# Mutating a nanobody against a bacterial OB-fold domain-containing protein

Target, a bacterial OB-fold domain-containing protein: MPAEDSAEKPLIQLREILSQTAEKGDATISGVVIKRISPGNYLIHDGTGTLEVDIPHHKLPPGGLLPHTPIRLQGVIQHDGNESLEIDVDTIHWSF

Starting nanobody, numbered sequentially rather than by an antibody scheme: QVQLQESGGGLVQAGGSLTLSCAVSGLIFSINAIGWFRQAPGKEREFVAAISWRGGSTYYTDSVKGRFTISRDNAKNTVFLQMNSLKPEDTAVYYCAADLHVGPGPVDNEAYYIYWGQGTQVTVSS

Modelled complex:
């Protein structure tokens, strides 16, 4: 039970980033894999938006992540160079 | 979920005009962009035009620039594709689609569009 992954960082919805209403700071996003866009690059859906994540090949299971695989992302919500909100993902967890 | 319903397709002579509509409902506050794609018989689907939901920036593939205009009705959550100076090579099924991705990224790449309408046929006769 990975208590430090979920208990310490607020769960947010991607819609909050898309609508520019999210608070900056630590965040957790909980969703599922939709598809692979390219090697090591996956599109994730949390029910309110999508996010592209890059996973080094050596960390992937054989055959990569399958659609509908539950996935949890942790990172930091911050401004990009254009004042738009983005999330900088630093931790990715999936389980089978 | 985002629901998309296209309308306005039909048969038109070369040089003519049509306006396509895309009625958008559901998770509208989650939309990053609405795009139009088209697929001619025997060809792969290709990007036509897109409009950013916030800010209203527009994007076009080269072959339609100057002829097609994408716009949005602020009050009705409807996106339009005005197609002028139509050519036989514009014949295709036209789809609207929704992109909900976070962050900067291409609006012309169909891989990021996860909700799609059923399509509307446009036929341009010579």

All structures and binding effects here are computed, not measured.

## Phe29→Ser, Ala111→Val and Tyr115→Ile

In CDR1, Phe29 grazes target Arg15, Leu18 and Ser19. In CDR3, the Ala111 backbone hydrogen-bonds to target Lys35, and Tyr115 to target His45. Built from the starting design, this mutant is predicted to be the stronger binder and becomes the parent.

Ser29 hydrogen-bonds to target Arg15, while Val111 keeps its backbone bond and adds packing on target Lys35 and Ile37. These gains may outweigh Ile115's lack of steady contact, though no mutation can be credited alone.

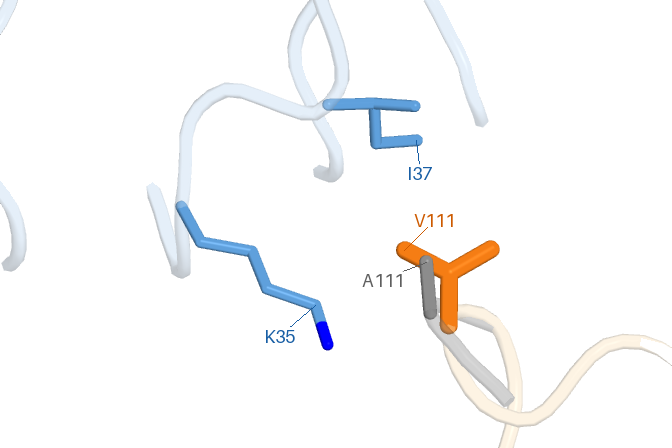
Ala111→Val near target Lys35 and Ile37, with the old side chain gray, the new one orange and target residues blue. These views use one predicted model apiece and draw its polar contacts as dashes; a bond that most other predictions lack is treated as absent in the text.

## Ser29→Leu, His101→Gln and Tyr112→Phe

Ser29 bonds to target Arg15. In CDR3, His101 packs against and bonds to target Thr50, while Tyr112 contacts target Leu43 and bonds to Glu52. Predicted affinity is severely compromised, and the parent stays.

No reliable pose emerges. Removing two hydrogen-bonding hydroxyls could contribute, but the three effects cannot be separated.

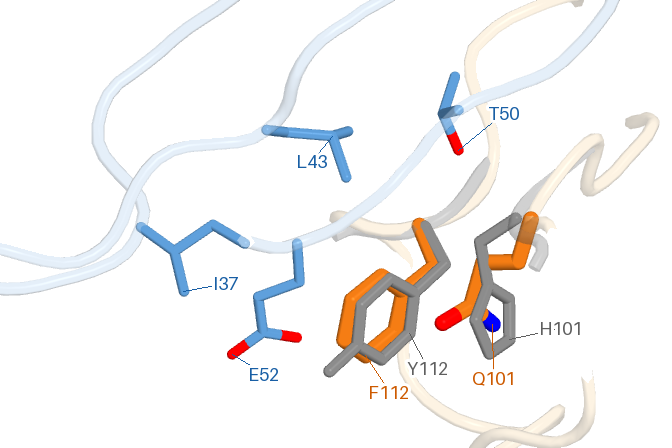
Tyr112→Phe and His101→Gln overlaid on the parent's pose, near target Ile37, Leu43, Thr50 and Glu52.

## Ser30→Gly

Ser30, in CDR1, hydrogen-bonds to the backbone of target Thr48. The mutant is flagged as looser than the parent in the prediction and is dropped.

Gly30 only brushes target Arg15 and Leu18. Losing the hydroxyl and making the loop more flexible may both carry a cost.

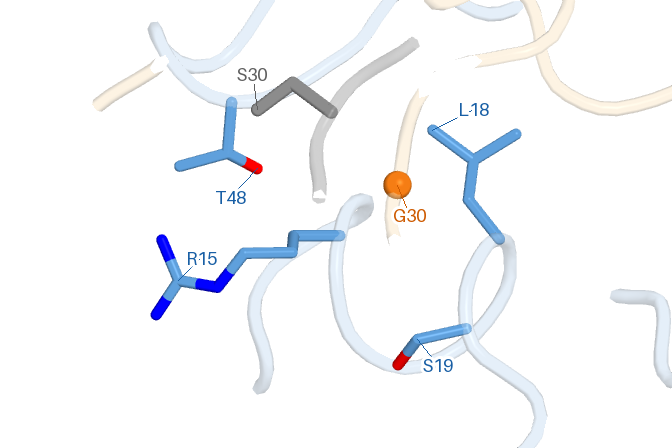
Ser30→Gly near target Arg15, Leu18, Ser19 and Thr48.

## Ile114→Tyr

Ile114, in CDR3, rests on target Ile34, His45 and Thr50. Tyrosine here yields a tighter predicted binder, which becomes the parent.

Tyr114 hydrogen-bonds to target His45 and packs against it, Gly47, Thr48 and Thr50. A broad ring with a polar tip plausibly suits this patch of small and polar residues. Elsewhere, binder His101 gains bonds to target Thr50, while Ser29 and Ser30 lose their hydrogen bonds.

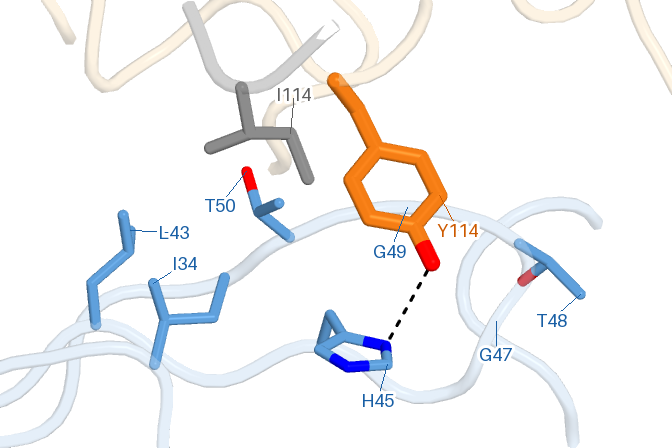
Ile114→Tyr near target His45, Gly47, Thr48 and Thr50.

## Leu100→Thr

Leu100, in CDR3, forms a backbone-to-backbone hydrogen bond with target Thr50. Modelled binding after the mutation is sharply reduced, so the parent stands.

The mutant has no dependable pose. Threonine could make the same backbone bond, so its branching close to the main chain may instead disturb the loop's shape.

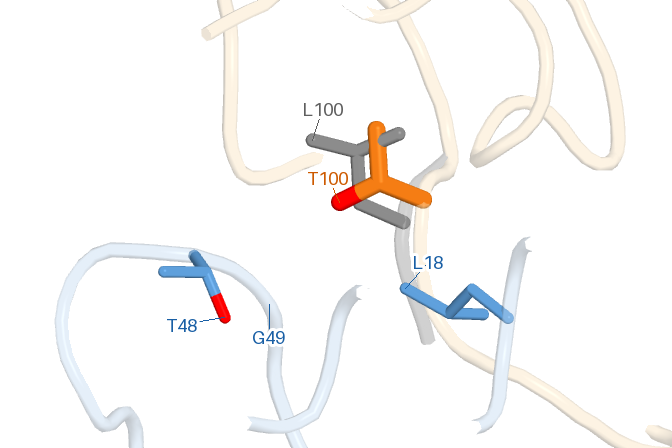
Leu100→Thr overlaid on the parent's pose, near target Leu18, Thr48 and Gly49.

## Leu27→His

Leu27, in CDR1, lies against target Arg15. The histidine mutant is computed to be the stronger binder and takes over as parent.

His27 also packs on target Arg15, and binder Tyr114 gains contact with target Gly49, though His101 loses some contact with Thr50. A polar ring may suit arginine better than leucine does, but the contacts give no clear explanation.

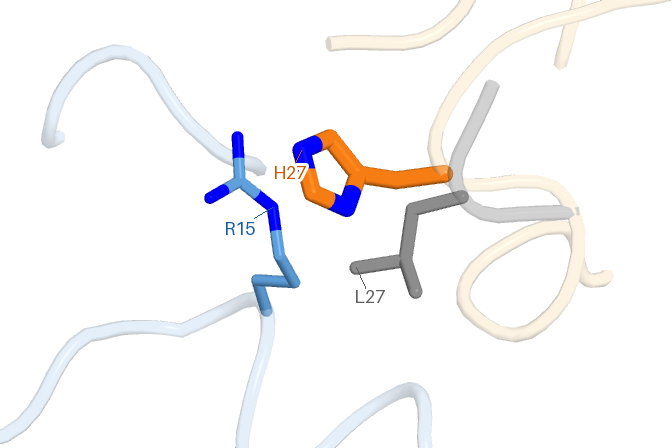
Leu27→His beside target Arg15.

## Ser30→Arg, Asn32→Ser and Tyr114→Val

Ser30 now packs on target Arg15 and Leu18, and Asn32, also in CDR1, skims Leu18. Tyr114 bonds to target His45 and covers Gly47, Gly49 and Thr50. Expected affinity is badly compromised, and the mutant is discarded.

The complex cannot be modelled with confidence. Arg30 would put positive charge beside target Arg15, and Val114 lacks tyrosine's ring and hydroxyl; either might be responsible.

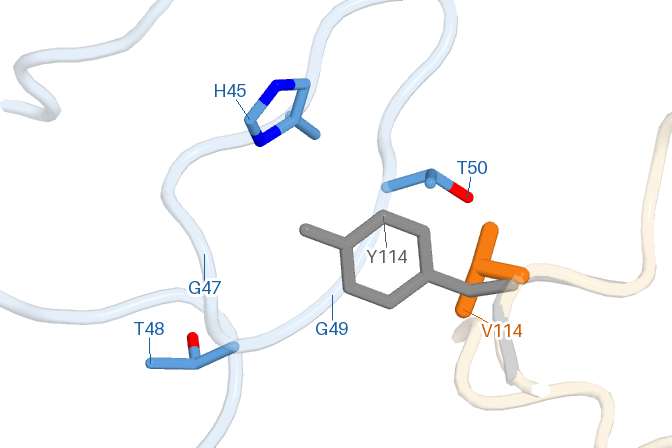
Tyr114→Val overlaid on the parent's pose, near target His45, Gly47 and Thr50.

## Ser30→Gln

Ser30 sits against the target helix bearing Arg15 and Leu18. Glutamine is flagged as looser in the prediction, leaving the parent in place.

Gln30 keeps that packing and hydrogen-bonds to target Arg15 and the Thr48 backbone, while binder Tyr114 loses contact with target Gly49. The contacts do not readily explain the decline; extra hydrogen bonds need not improve a design.

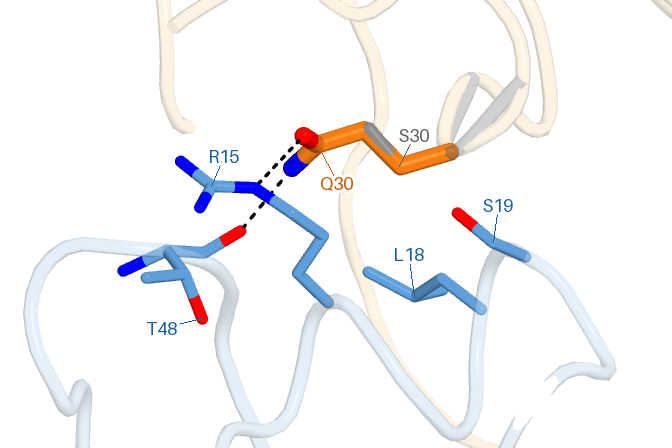
Ser30→Gln near target Arg15, Leu18, Ser19 and Thr48.

## Tyr114→Lys

Tyr114 spans target His45, Gly47, Gly49 and Thr50. Lysine yields a much looser predicted binder and is not kept.

No convincing pose is found. A flexible, charged chain probably cannot replace the ring's flat packing surface.

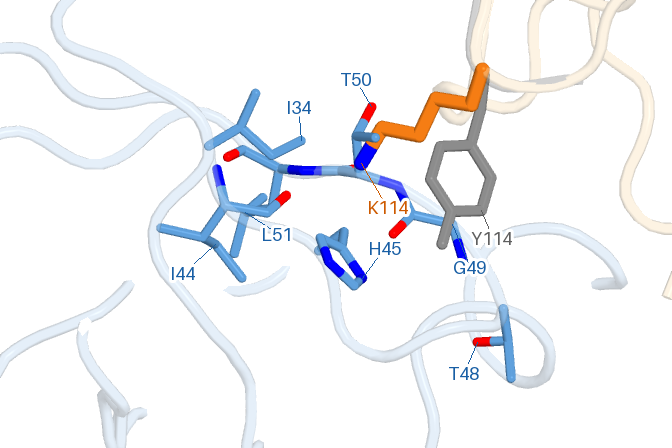
Tyr114→Lys overlaid on the parent's pose, near target His45, Gly49 and Thr50.

## Ser30→Lys

Ser30 contacts target Arg15 and Leu18. Computed binding after this mutation is greatly reduced, and serine stays.

The mutant's placement is uncertain. Lysine's length and its positive charge near target Arg15 may both count against it.

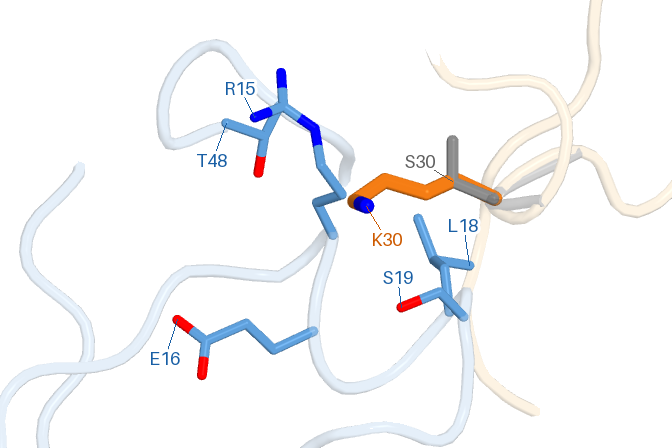
Ser30→Lys overlaid on the parent's pose, near target Arg15, Glu16 and Leu18.

## Val102→Met

Val102, in CDR3, nestles among target Leu14, Ile17, Leu18 and Leu51 and bonds backbone to backbone with Thr50. The methionine mutant is predicted to be by far the weaker binder and is set aside.

It gives no trustworthy pose. Methionine is also hydrophobic, which suggests that this pocket needs valine's compact shape as well.

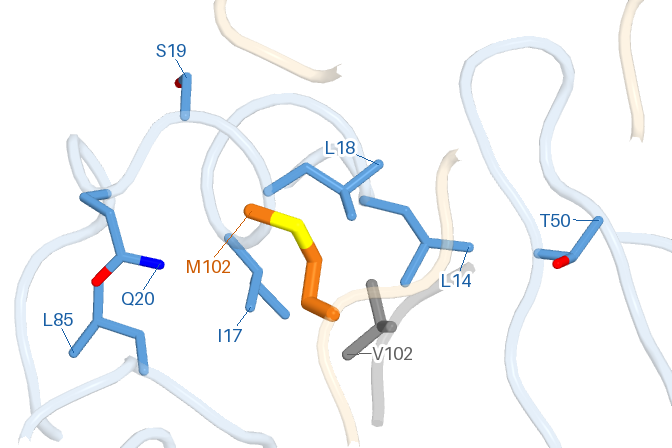
Val102→Met overlaid on the parent's pose, near target Leu14, Ile17, Leu18 and Thr50.

## Ser30→Thr, Tyr112→Phe and Tyr114→Phe

Ser30 touches target Arg15 and Leu18, while Tyr112 and Tyr114 hydrogen-bond to target Glu52 and His45, respectively. Predicted affinity is heavily compromised, so the parent remains.

Thr30 keeps serine's contacts. Phe112 packs on target Ile37, Leu43 and Glu52, and Phe114 on His45 and Thr50, but both hydrogen bonds vanish, as does binder His101's bond to target Thr50. The hydroxyls likely matter, although no mutation is isolated.

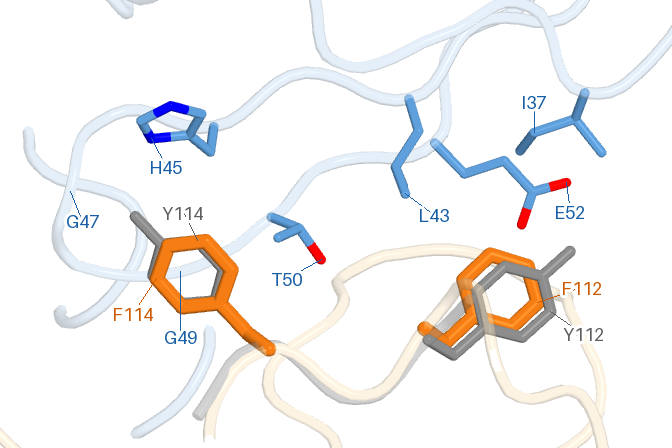
Tyr114→Phe and Tyr112→Phe near target Ile37, Leu43, His45, Thr50 and Glu52.

## Tyr114→Arg

Tyr114 both packs on and bonds to target His45. Arginine is flagged as far looser in the prediction and is not carried forward.

The pose is unresolved. Arginine offers a flat, hydrogen-bonding tip, but its charge and flexibility may make it a poor substitute.

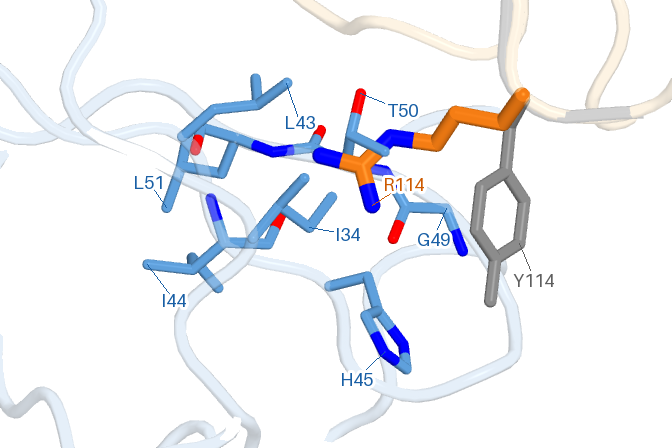
Tyr114→Arg overlaid on the parent's pose, near target His45, Gly49 and Thr50.

## His27→Ala, Arg54→Leu and Leu100→Pro

His27 packs on target Arg15; Arg54, in CDR2, grazes target Leu18, Ser19 and Gln20; and Leu100 bonds to the target's Thr50 backbone. Together the mutations yield a much looser modelled binder, and the parent is retained.

No reliable pose results. Proline restricts the backbone and lacks an amide hydrogen, so it could disrupt the pairing with target Thr50, but the other mutations may contribute.

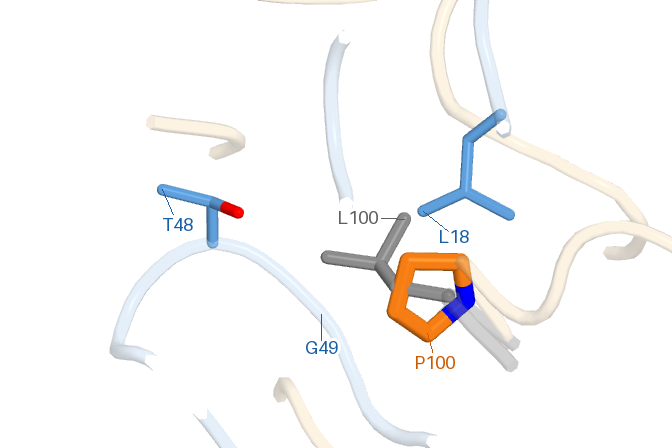
Leu100→Pro overlaid on the parent's pose, near target Leu18, Thr48 and Gly49.

## Leu100→Val

Leu100 pairs with target Thr50 through its backbone. Expected binding with valine is steeply reduced, so leucine stays.

Again the pose is uncertain. Valine is nonpolar but branches like threonine, suggesting that shape matters here more than polarity.

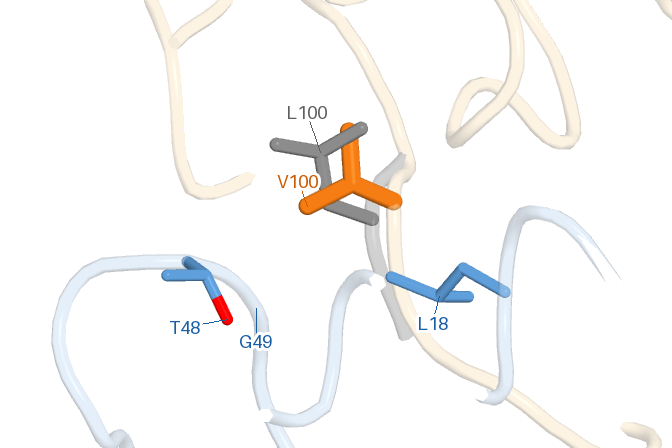
Leu100→Val overlaid on the parent's pose, near target Leu18, Thr48 and Gly49.

## Tyr114→Ser

Tyr114 covers target Gly47, Gly49 and Thr50 and bonds to His45. The serine mutant is computed to be much the weaker binder and is dropped.

It has no dependable pose. Serine keeps a hydroxyl but probably lacks the reach and surface that the ring provides.

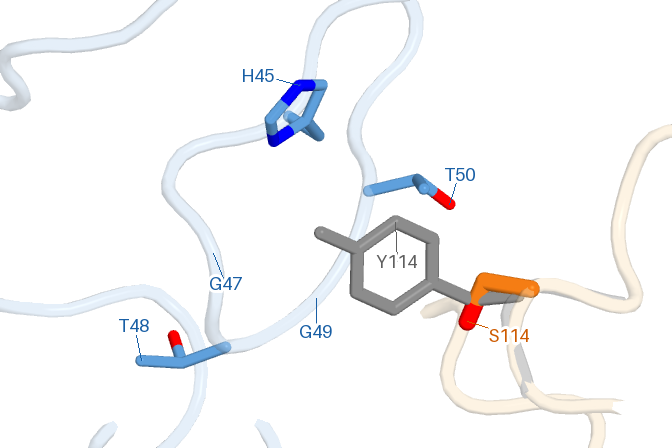
Tyr114→Ser overlaid on the parent's pose, near target His45, Gly47 and Thr50.

## Ile34→Val, Ser57→Arg and Tyr114→Ile

Binder Ile34 (CDR1) and Ser57 (CDR2) make no steady target contact, whereas Tyr114 engages target His45, Gly47, Gly49 and Thr50. Predicted affinity is strongly compromised, and the parent holds.

Val34 and Arg57 also lack steady contacts. Ile114 touches only target Thr50, and binder His101 loses its bond to that residue. Undoing the earlier Ile114→Tyr gain is the likeliest cause, though not isolated here.

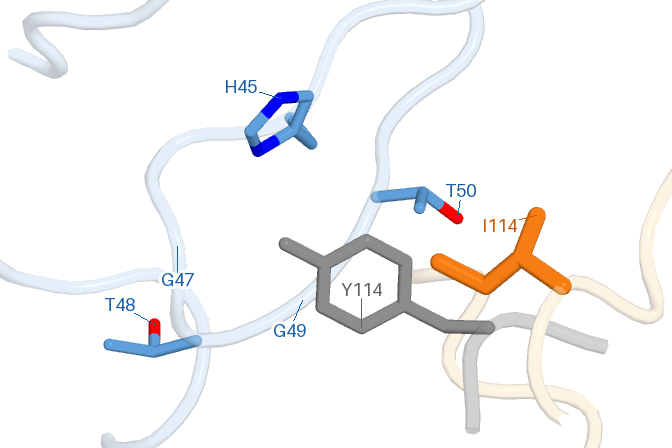
Tyr114→Ile near target His45, Gly47, Thr48, Gly49 and Thr50.

## The resulting design and what the predictions favor

The best design carries Leu27→His, Phe29→Ser, Ala111→Val, Ile114→Tyr and Tyr115→Ile. It is predicted to bind far better than the starting nanobody, through a confidently modelled interface.

Final sequence: QVQLQESGGGLVQAGGSLTLSCAVSGHISSINAIGWFRQAPGKEREFVAAISWRGGSTYYTDSVKGRFTISRDNAKNTVFLQMNSLKPEDTAVYYCAADLHVGPGPVDNEVYYYIWGQGTQVTVSS

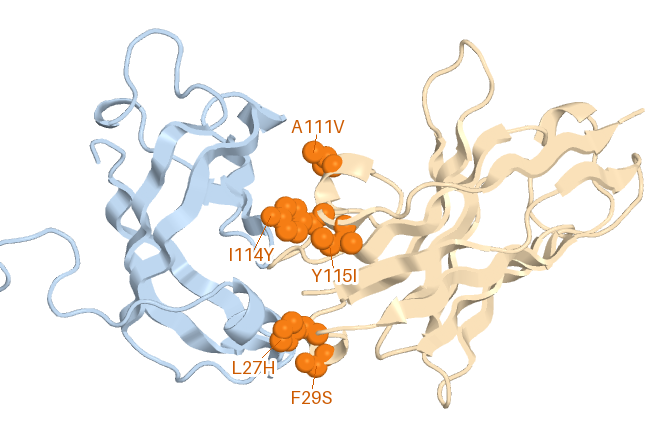
The final complex, with the target pale blue, the binder pale orange and side chains that differ from the start as orange spheres.

The predictions favor a CDR3 that pairs with the target's Thr50 backbone through Leu100 and Val102, with compact Val102 in the target's hydrophobic pocket and His101 bonding to Thr50. Position 114 prefers tyrosine, its ring packed on the target and its hydroxyl available to His45. Tyr112 bonds to target Glu52 and Val111 packs on target Lys35, though neither was varied alone. Beside target Arg15, CDR1 does best with histidine at 27 and small, polar serine at 30.

The predictions argue against threonine or valine at binder position 100, methionine at 102, small or positively charged residues at 114, and glycine or long side chains at 30.